Designing a Minibinder Against a Type 1 Fimbrial Protein

The target was a type 1 fimbrial protein from Enterobacteriaceae, of the family that builds hair-like bacterial surface fibres. Its site was a long groove between two strands, lined with hydrophobic side chains and bordered by an acidic loop. No experimental measurements entered this work: structures and binding effects alike were computed predictions.

Target sequence: MMKNKKMIATCSLIGFFYINAYAHDGTVNISGVIQENTCEVANDSTNKFVDMGTLSVKQFSEKGVRSQEKQFSINLVDCGPAASVATVTFSGVPSAQDKNLYSVDHEADAGSGIALGIYDSKGNLLPPDKPSEGIPLQGGEDSVELKFSASYQSVVDDVTSGSANVSVTFVVNYA

Starting binder, 63 residues: PPPPLVYPAMMFGAQLPPLPEDEEESEEERERRRRERQEALARAMARFERMRREQEELNRRAQ

Here is the predicted structure of the unmutated complex.
């Protein structure tokens, strides 16, 4: 009994396109992914300028003086039904004098001797690359506001006048 | 979820002017201050654009 070269021709029929193979078998591979635990960062938060105002050099009389805080937020939208906790991690250039603070951007008119701190809603300092504490989310929320604050701090005794712009990026992680 | 192609960004902007003089602000000084703030905003937006392009490059390399 010899099933000869006909078997080879049968293998050529594999090109009949496995369109039917995805019918209900494909639905099984979706079940583990349907529940999404993430949100989208709102467009107003993806490229945000925070005006910290005008600060007197005189207020920074010695190292370690903080300016008045300014509150800011990151808005999340379209949270998935499984969204439960978010953390935020800010990243940027650390200050050479205090690695828990952000360095002022190098500009021709930049002042010297100050750095920026970012704080959570409880007043805890969030150093570069350190995740925030978990922020609870309700699944399926249309919008959520994550609140933070920022202030400048002298990192030397003799602060100089100029601009004090600080650039950071951030990532929102979900549990 | 896949990593973002571009990380969202923020800029915090402040001015530390020289020690102030004790003078009442004139109309010309007020207008000059408005222009300086507008120029600072323009510089901040240009910096955001550069930072976004650099972040897009990093995201492409990570993929």
């Amino acid at each position: 009994m010899m099933k000869n070269k006909k078997m080879i021709a049968t293998c050529s029929l594999i090109g009949f396109f496995y369109i039917n193979a995805y019918a209900h078998d494909g639905t099984v591979n979706i079940s583990g992914v349907i529940q999404e635990n993430t949100c989208e960062v709102a467009n107003d938060s993806t490229n945000k300028f925070v005006d910290m105002g005008t600060l007197s050099v005189k207020q920074f009389s010695e190292k370690g003086v903080r300016s008045q805080e300014k509150q800011f937020s990151i808005n999340l939208v379209d949270c998935g039904p499984a969204a439960s906790v978010a953390t935020v991690t800010f990243s940027g250039v650390p200050s050479a004098q205090d690695k828990n603070l952000y360095s002022v951007d190098h500009e021709a008119d930049a002042g010297s001797g100050i750095a920026l701190g970012i704080y959570d809603s409880k007043g805890n300092l969030l150093p570069p690359d350190k995740p925030s504490e978990g922020i609870p989310l309700q699944g399926g929320e249309d919008s959520v506001e994550l609140k933070f604050s920022a202030s400048y701090q002298s990192v030397v005794d003799d602060v100089t006048s100029g601009s004090a712009n600080v650039s950071v990026t951030f990532v929102v992680n979900y549990a | 979820p896949p990593p973002p192609l571009v990380y969202p960004a923020m800029m915090f902007g402040a001015q530390l002017p020289p020690l102030p003089e004790d003078e009442e602000e004139s109309e010309e000084e007020r207008e000059r201050r408005r222009r300086e703030r507008q120029e600072a905003l323009a510089r901040a937006m240009a910096r955001f654009e550069r930072m976004r392009r650099e972040q897009e490059e990093l995201n492409r390399r990570a993929q």

The binder laid one strand in the groove, forming backbone hydrogen bonds with target Thr46 to Leu55 on one side and Gly162 to Phe170 on the other. Its helix rested against target Phe49 and reached the acidic loop. Each mutant carried several binder substitutions and was compared with the current lead, initially this starting design.

1. Changing alanine 9 to leucine, glutamine 15 to glutamate, leucine 16 to valine and alanine 44 to phenylalanine was predicted to impair binding. No reliable pose emerged. Binder Leu16 had packed against target Leu55, Val57, Phe60 and Ile114, a pocket that the shorter valine may have filled poorly.

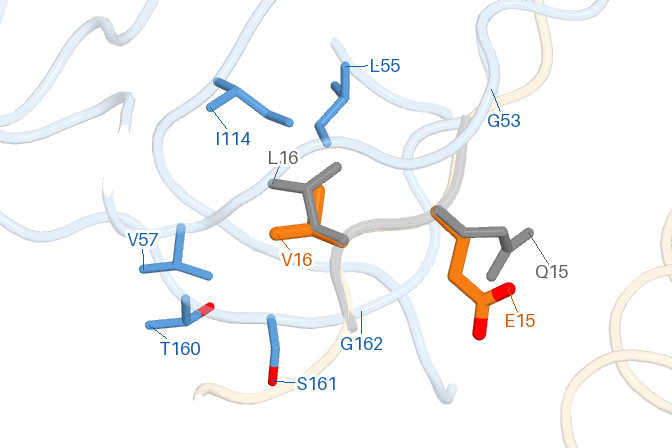
Leucine 16 to valine and glutamine 15 to glutamate near target Leu55, Val57 and Ile114, with old side chains gray, new ones orange and target residues blue. Here and below, any dashes link polar atoms that lie close in one sampled model; the text follows the consensus of the predictions, so the two can differ.

2. The mutant with methionine 11 to phenylalanine, alanine 14 to leucine and methionine 45 to arginine scored below the current lead. Its placement was uncertain. Binder Ala14 had faced target Leu55 and Tyr152, where leucine might have been crowded in this strand alignment.

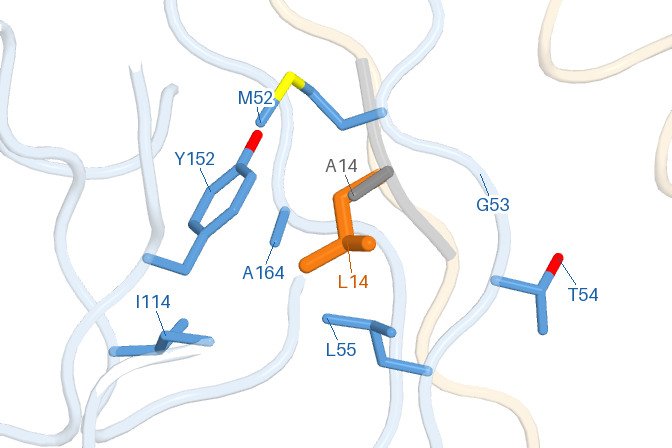
Alanine 14 to leucine beside target Leu55, Tyr152 and Ala164.

3. Together, proline 2 to alanine, alanine 14 to proline and phenylalanine 48 to methionine were predicted to destabilize the complex. The model found no dependable pose. Binder Ala14 had paired its backbone with target Ala164, and proline, lacking an amide hydrogen, probably disrupted that pairing.

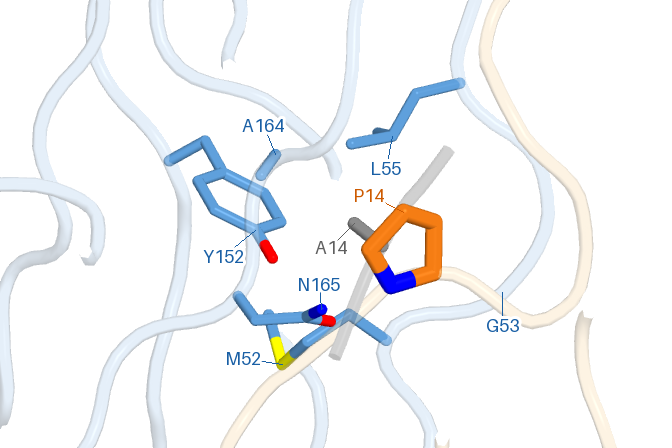
Alanine 14 to proline near target Tyr152 and Ala164.

4. Substituting leucine 19 to histidine, leucine 41 to glutamine and phenylalanine 48 to serine left predicted binding about unchanged, and the current lead stayed. Binder His19 lost the contact with target Lys58, while Gln41 still packed against target Phe49. Binder Ser48 only grazed target Asn47, where phenylalanine had covered Asn47 through Phe49. These peripheral contacts apparently mattered little in this pose.

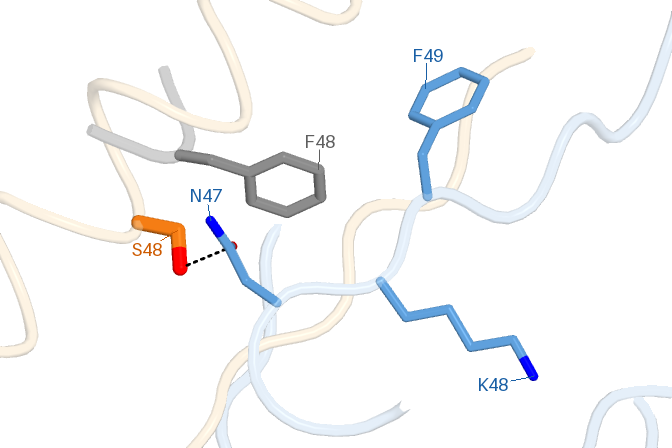
Phenylalanine 48 to serine beside target Asn47, Lys48 and Phe49.

5. A mutant combining methionine 11 to glutamate, alanine 14 to proline and phenylalanine 48 to tyrosine was predicted to bind worse. It could not be placed reliably. Proline again removed a backbone donor from the strand, and glutamate put a charge where binder Met11 had lain against target Phe49.

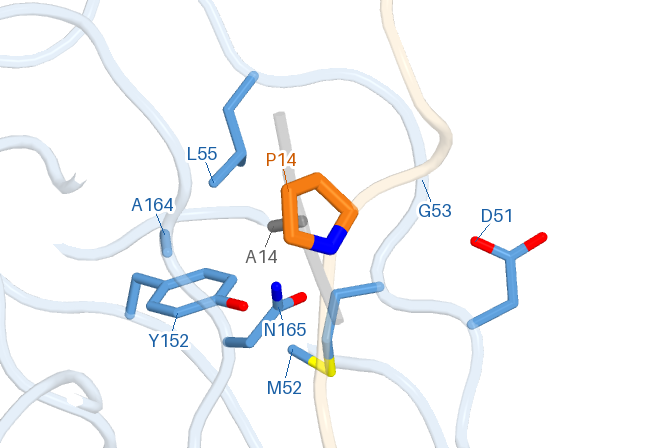
Alanine 14 to proline among target Leu55, Tyr152 and Ala164.

6. With phenylalanine 12 to asparagine, alanine 14 to leucine and glutamine 15 to tyrosine, the binder scored far above the current lead and replaced it. The strand slid by one residue, exchanging its inward and outward side chains. Binder Met11 inherited the central pocket of target Val50, Met52, Phe72, Leu116 and Ile118, while binder Asn12 turned outward and hydrogen-bonded to target Asn165. Binder Leu14 now paired with target Gly53 and Leu55, and binder Tyr15 filled the pocket formerly held by Leu16. The three substitutions plausibly favored this new register jointly, and all were carried forward.

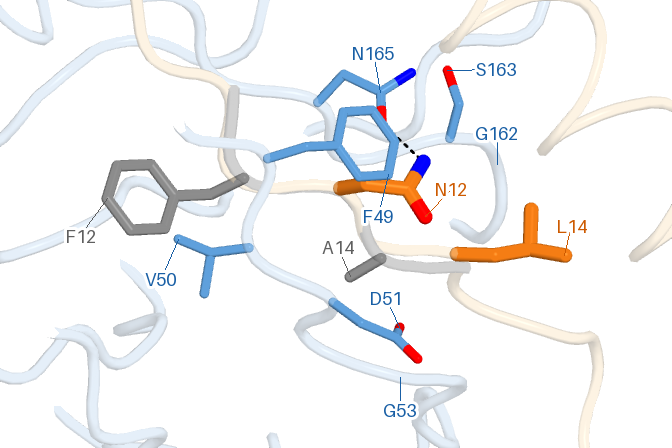
Phenylalanine 12 to asparagine and alanine 14 to leucine near target Phe49, Gly53 and Asn165.

7. Tyrosine 7 to phenylalanine, leucine 14 to lysine and methionine 45 to arginine were predicted to impair binding severely. No trustworthy pose remained. Binder Tyr7 had packed against target Val41, Thr46 and Phe170, and binder Met45 against target Phe49, but those contacts did not single out a cause.

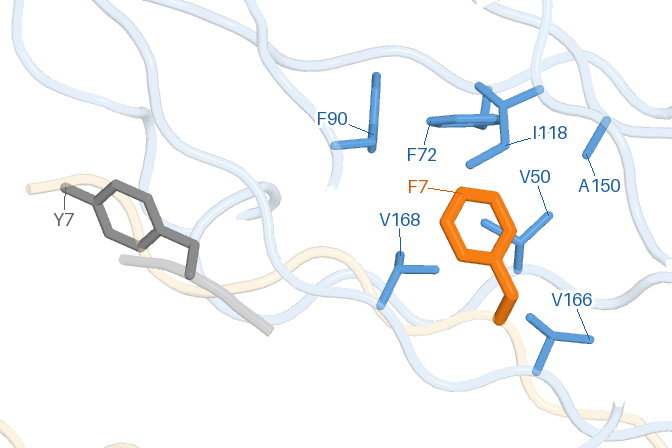
Tyrosine 7 to phenylalanine, laid onto the earlier pose, with target Val50, Phe72 and Phe90.

8. The mutant bearing alanine 9 to phenylalanine, glycine 13 to leucine, methionine 45 to serine and arginine 47 to isoleucine scored far below the current lead. Binder Phe9 reached target Phe72 and Phe90, and binder Leu13 packed against target Met52 and Tyr152. However, binder Ile47 lost the salt bridges to target Asp105 and Glu107, and the helix loosened its hold on target Phe49. Those losses, or crowding in the groove, may have outweighed the added packing.

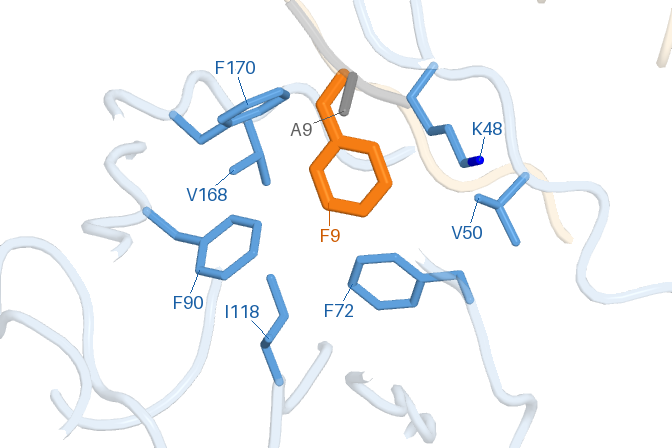
Alanine 9 to phenylalanine among target Val50, Phe72 and Phe90.

9. Combining tyrosine 7 to methionine, glycine 13 to asparagine and arginine 47 to asparagine was predicted to destabilize the complex greatly. The pose became uncertain. Binder Gly13 had sat close to target Tyr152, perhaps too tight a spot for asparagine, and position 47 again lost its complementary charge.

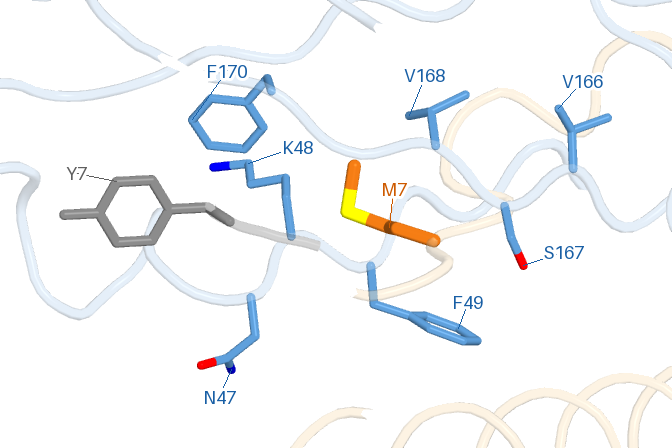
Tyrosine 7 to methionine, laid onto the earlier pose, with target Lys48, Val168 and Phe170.

10. After proline 4 to tyrosine, proline 8 to asparagine and asparagine 12 to tryptophan, the binder was predicted to bind much worse. It had no reliable placement. The prolines had touched target Val171 and Asn47, respectively. Tryptophan probably forfeited the hydrogen bond to target Asn165, and its bulk may have competed for the groove.

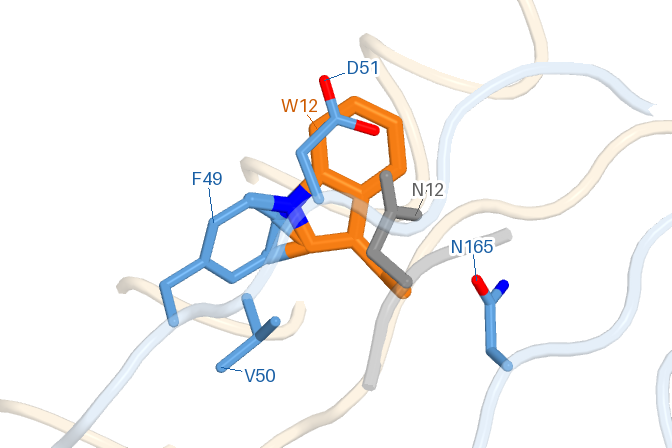
Asparagine 12 to tryptophan beside target Phe49 and Asn165.

11. Tyrosine 15 to arginine, proline 17 to glutamate, leucine 41 to valine and methionine 45 to glycine together scored far below the current lead. No convincing pose was found. Arginine likely suited the hydrophobic pocket of target Leu55, Val57 and Ile114 poorly, and both helix substitutions shortened side chains that had covered target Phe49.

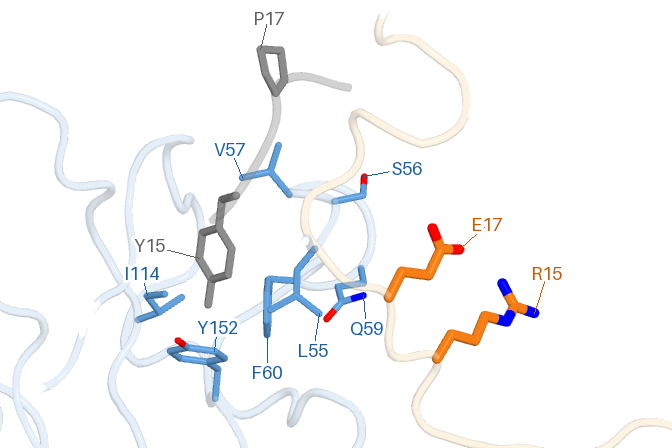
Tyrosine 15 to arginine and proline 17 to glutamate, laid onto the earlier pose, near target Leu55, Val57 and Phe60.

12. The set of tyrosine 7 to phenylalanine, asparagine 12 to phenylalanine and methionine 45 to arginine was predicted to impair binding greatly. Binder Phe12 reclaimed the central pocket, and the strand slid back to its starting register. Binder Phe7 then only brushed target Thr169, and a new salt bridge from binder Arg45 to target Asp51 did not compensate. This suggested that a polar residue at position 12 had helped hold the newer register.

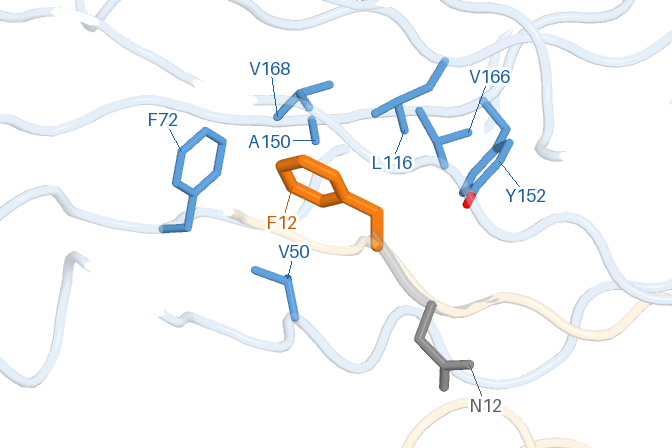
Asparagine 12 to phenylalanine among target Val50, Phe72 and Leu116.

13. A mutant with leucine 5 to tryptophan, tyrosine 7 to glutamine, arginine 37 to lysine and leucine 41 to methionine was predicted to bind far worse. Its pose was unresolved. Positions 5 and 37 had scarcely touched the target, so losing the binder ring against target Val41 and Phe170 was a likelier cause.

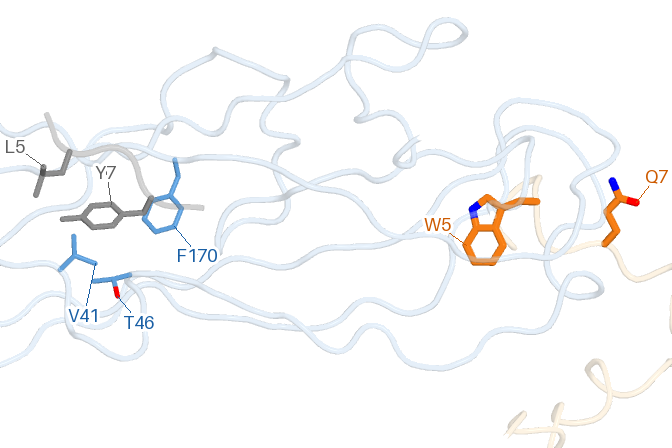
Tyrosine 7 to glutamine and leucine 5 to tryptophan, laid onto the earlier pose, near target Val41, Thr46 and Phe170.

14. Changing proline 4 to phenylalanine, tyrosine 7 to threonine and phenylalanine 48 to aspartate was predicted to destabilize the complex severely. Again the binder could not be placed with confidence. Threonine was probably too small to replace binder Tyr7, and aspartate removed a ring from target Phe49.

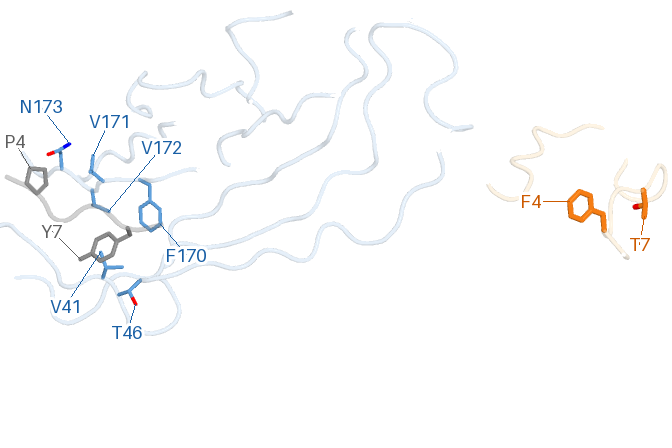
Tyrosine 7 to threonine and proline 4 to phenylalanine, laid onto the earlier pose, near target Val41, Phe170 and Val171.

15. With proline 8 to threonine, proline 18 to alanine and phenylalanine 48 to aspartate, the mutant scored far below the current lead. Binder Thr8 and Asp48 both hydrogen-bonded to target Asn47, and binder Ala18 still touched target Lys58. Some packing around target Asn47 and Lys48 disappeared, but the contacts did not explain so large a drop.

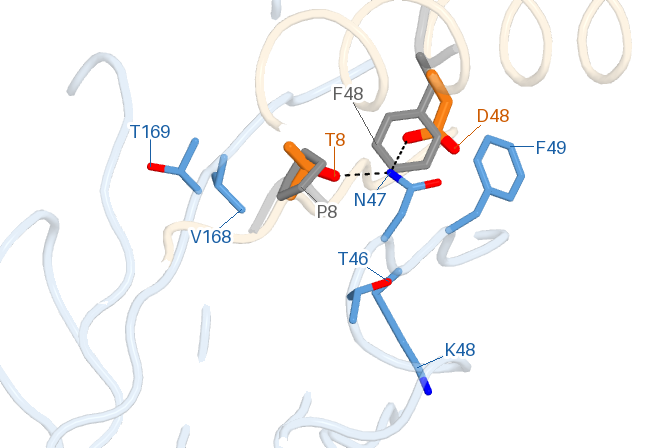
Proline 8 to threonine and phenylalanine 48 to aspartate beside target Asn47, Lys48 and Phe49.

16. Tyrosine 7 to phenylalanine, glycine 13 to phenylalanine and leucine 14 to isoleucine were predicted to impair binding sharply. The strand ran the opposite way, with binder Phe7 against target Leu55 and Val57, binder Phe13 against target Phe72 and Phe90, and binder Ile14 beside target Thr169. A ring at position 13 may not have fitted beside target Tyr152, favoring this different pose.

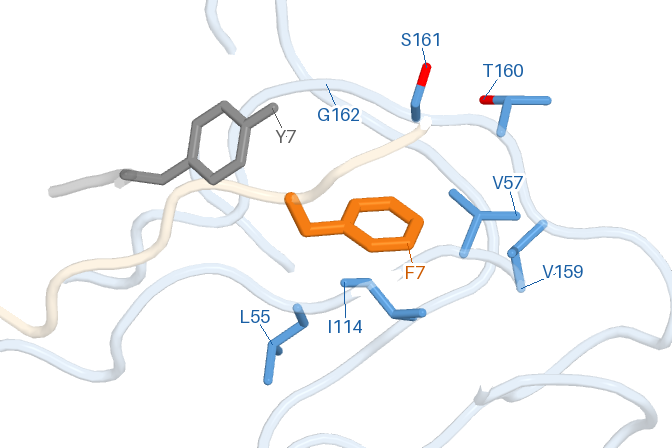
Tyrosine 7 to phenylalanine, with the old binder laid onto the new pose, near target Leu55, Val57 and Ile114.

17. The mutant carrying leucine 5 to tryptophan, methionine 11 to phenylalanine, glycine 13 to alanine and arginine 47 to lysine was predicted to bind better and became the current lead. Binder Phe11 kept the central pocket contacts and added target Ala150. Binder Ala13 packed against target Tyr152, though glycine's hydrogen bonds to that residue and Asn165 were lost. Binder Lys47 preserved both salt bridges, while Trp5 remained marginal. Snugger filling of the groove was a plausible reason, but no substitution was tested alone.

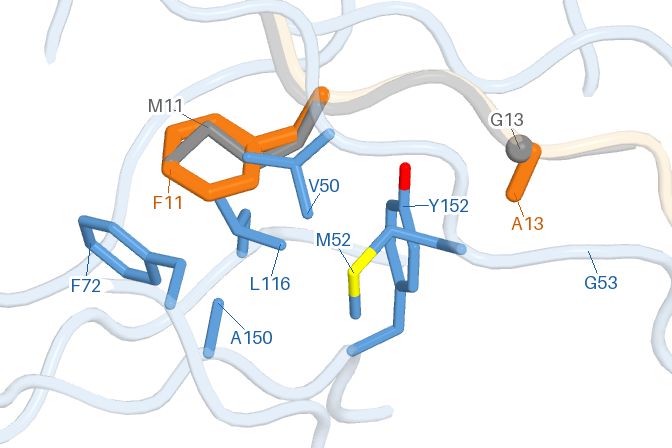
Methionine 11 to phenylalanine and glycine 13 to alanine near target Phe72, Ala150 and Tyr152.

18. Valine 6 to serine, phenylalanine 11 to isoleucine and lysine 47 to proline were together predicted to destabilize the complex greatly. No dependable pose survived. Binder Val6 had packed against target Thr169 and Val171, isoleucine probably underfilled the central pocket, and proline removed a charge while likely distorting the helix.

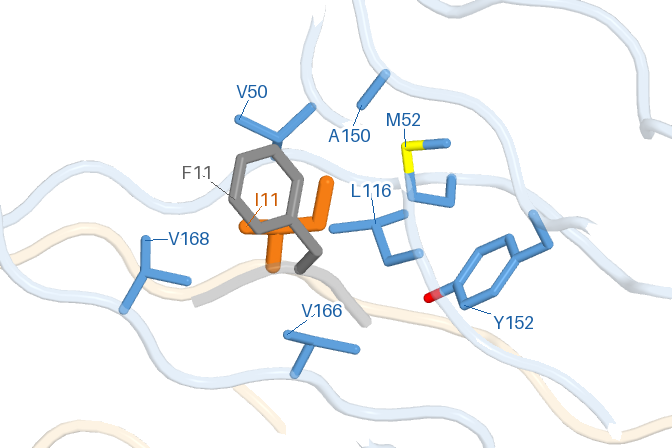
Phenylalanine 11 to isoleucine among target Val50, Met52 and Leu116.

19. A mutant with tyrosine 7 to phenylalanine, alanine 9 to arginine and phenylalanine 11 to methionine scored far below the current lead. Its placement was uncertain. Methionine had worked at position 11 before, so suspicion fell on the other two substitutions, especially arginine, which put a charge where binder Ala9 had packed against target Lys48 and Phe170.

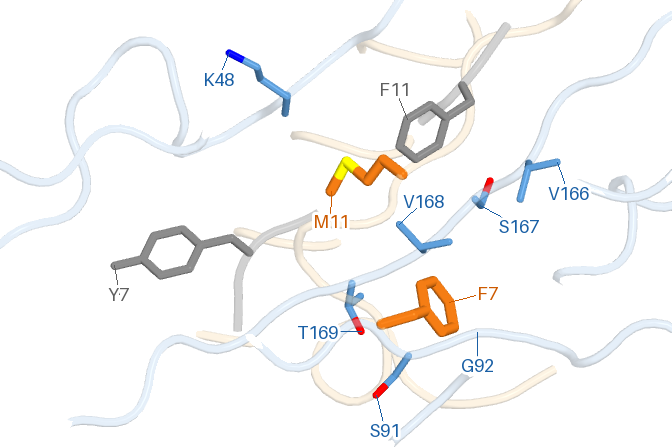
Phenylalanine 11 to methionine and tyrosine 7 to phenylalanine, laid onto the earlier pose, with target Lys48, Val166 and Val168.

The best design overall was mutant 17, which also retained the three substitutions of mutant 6. It scored far above the start, and its interface was predicted with confidence.

Final binder: PPPPWVYPAMFNALYLPPLPEDEEESEEERERRRRERQEALARAMAKFERMRREQEELNRRAQ

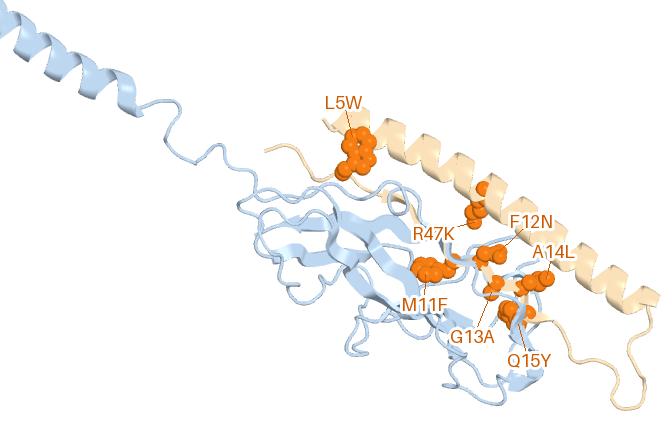
The final complex, with the target pale blue, the binder pale orange and side chains that differ from the start as orange spheres.

The predictions favored a strand paired with both edges of the groove, with alternating large and small inward side chains. Binder Tyr7 lay against target Val41 and Phe170, Phe11 filled the central pocket around target Phe72, and Tyr15 occupied the pocket at target Leu55 and Ile114. Between them, positions 9 and 13 did best as alanine. Outside the groove, the predictions favored asparagine at binder position 12 beside target Asn165, hydrophobic helix residues over target Phe49, and a positive charge at binder position 47 facing target Asp105 and Glu107.

They disfavored mutants with proline in mid-strand, charges facing the groove, bulk at positions 9 and 13, or an aromatic residue at position 12. Every mutant that replaced binder Tyr7, even with phenylalanine, also scored much lower. Because substitutions always came in groups, these preferences remained inferences.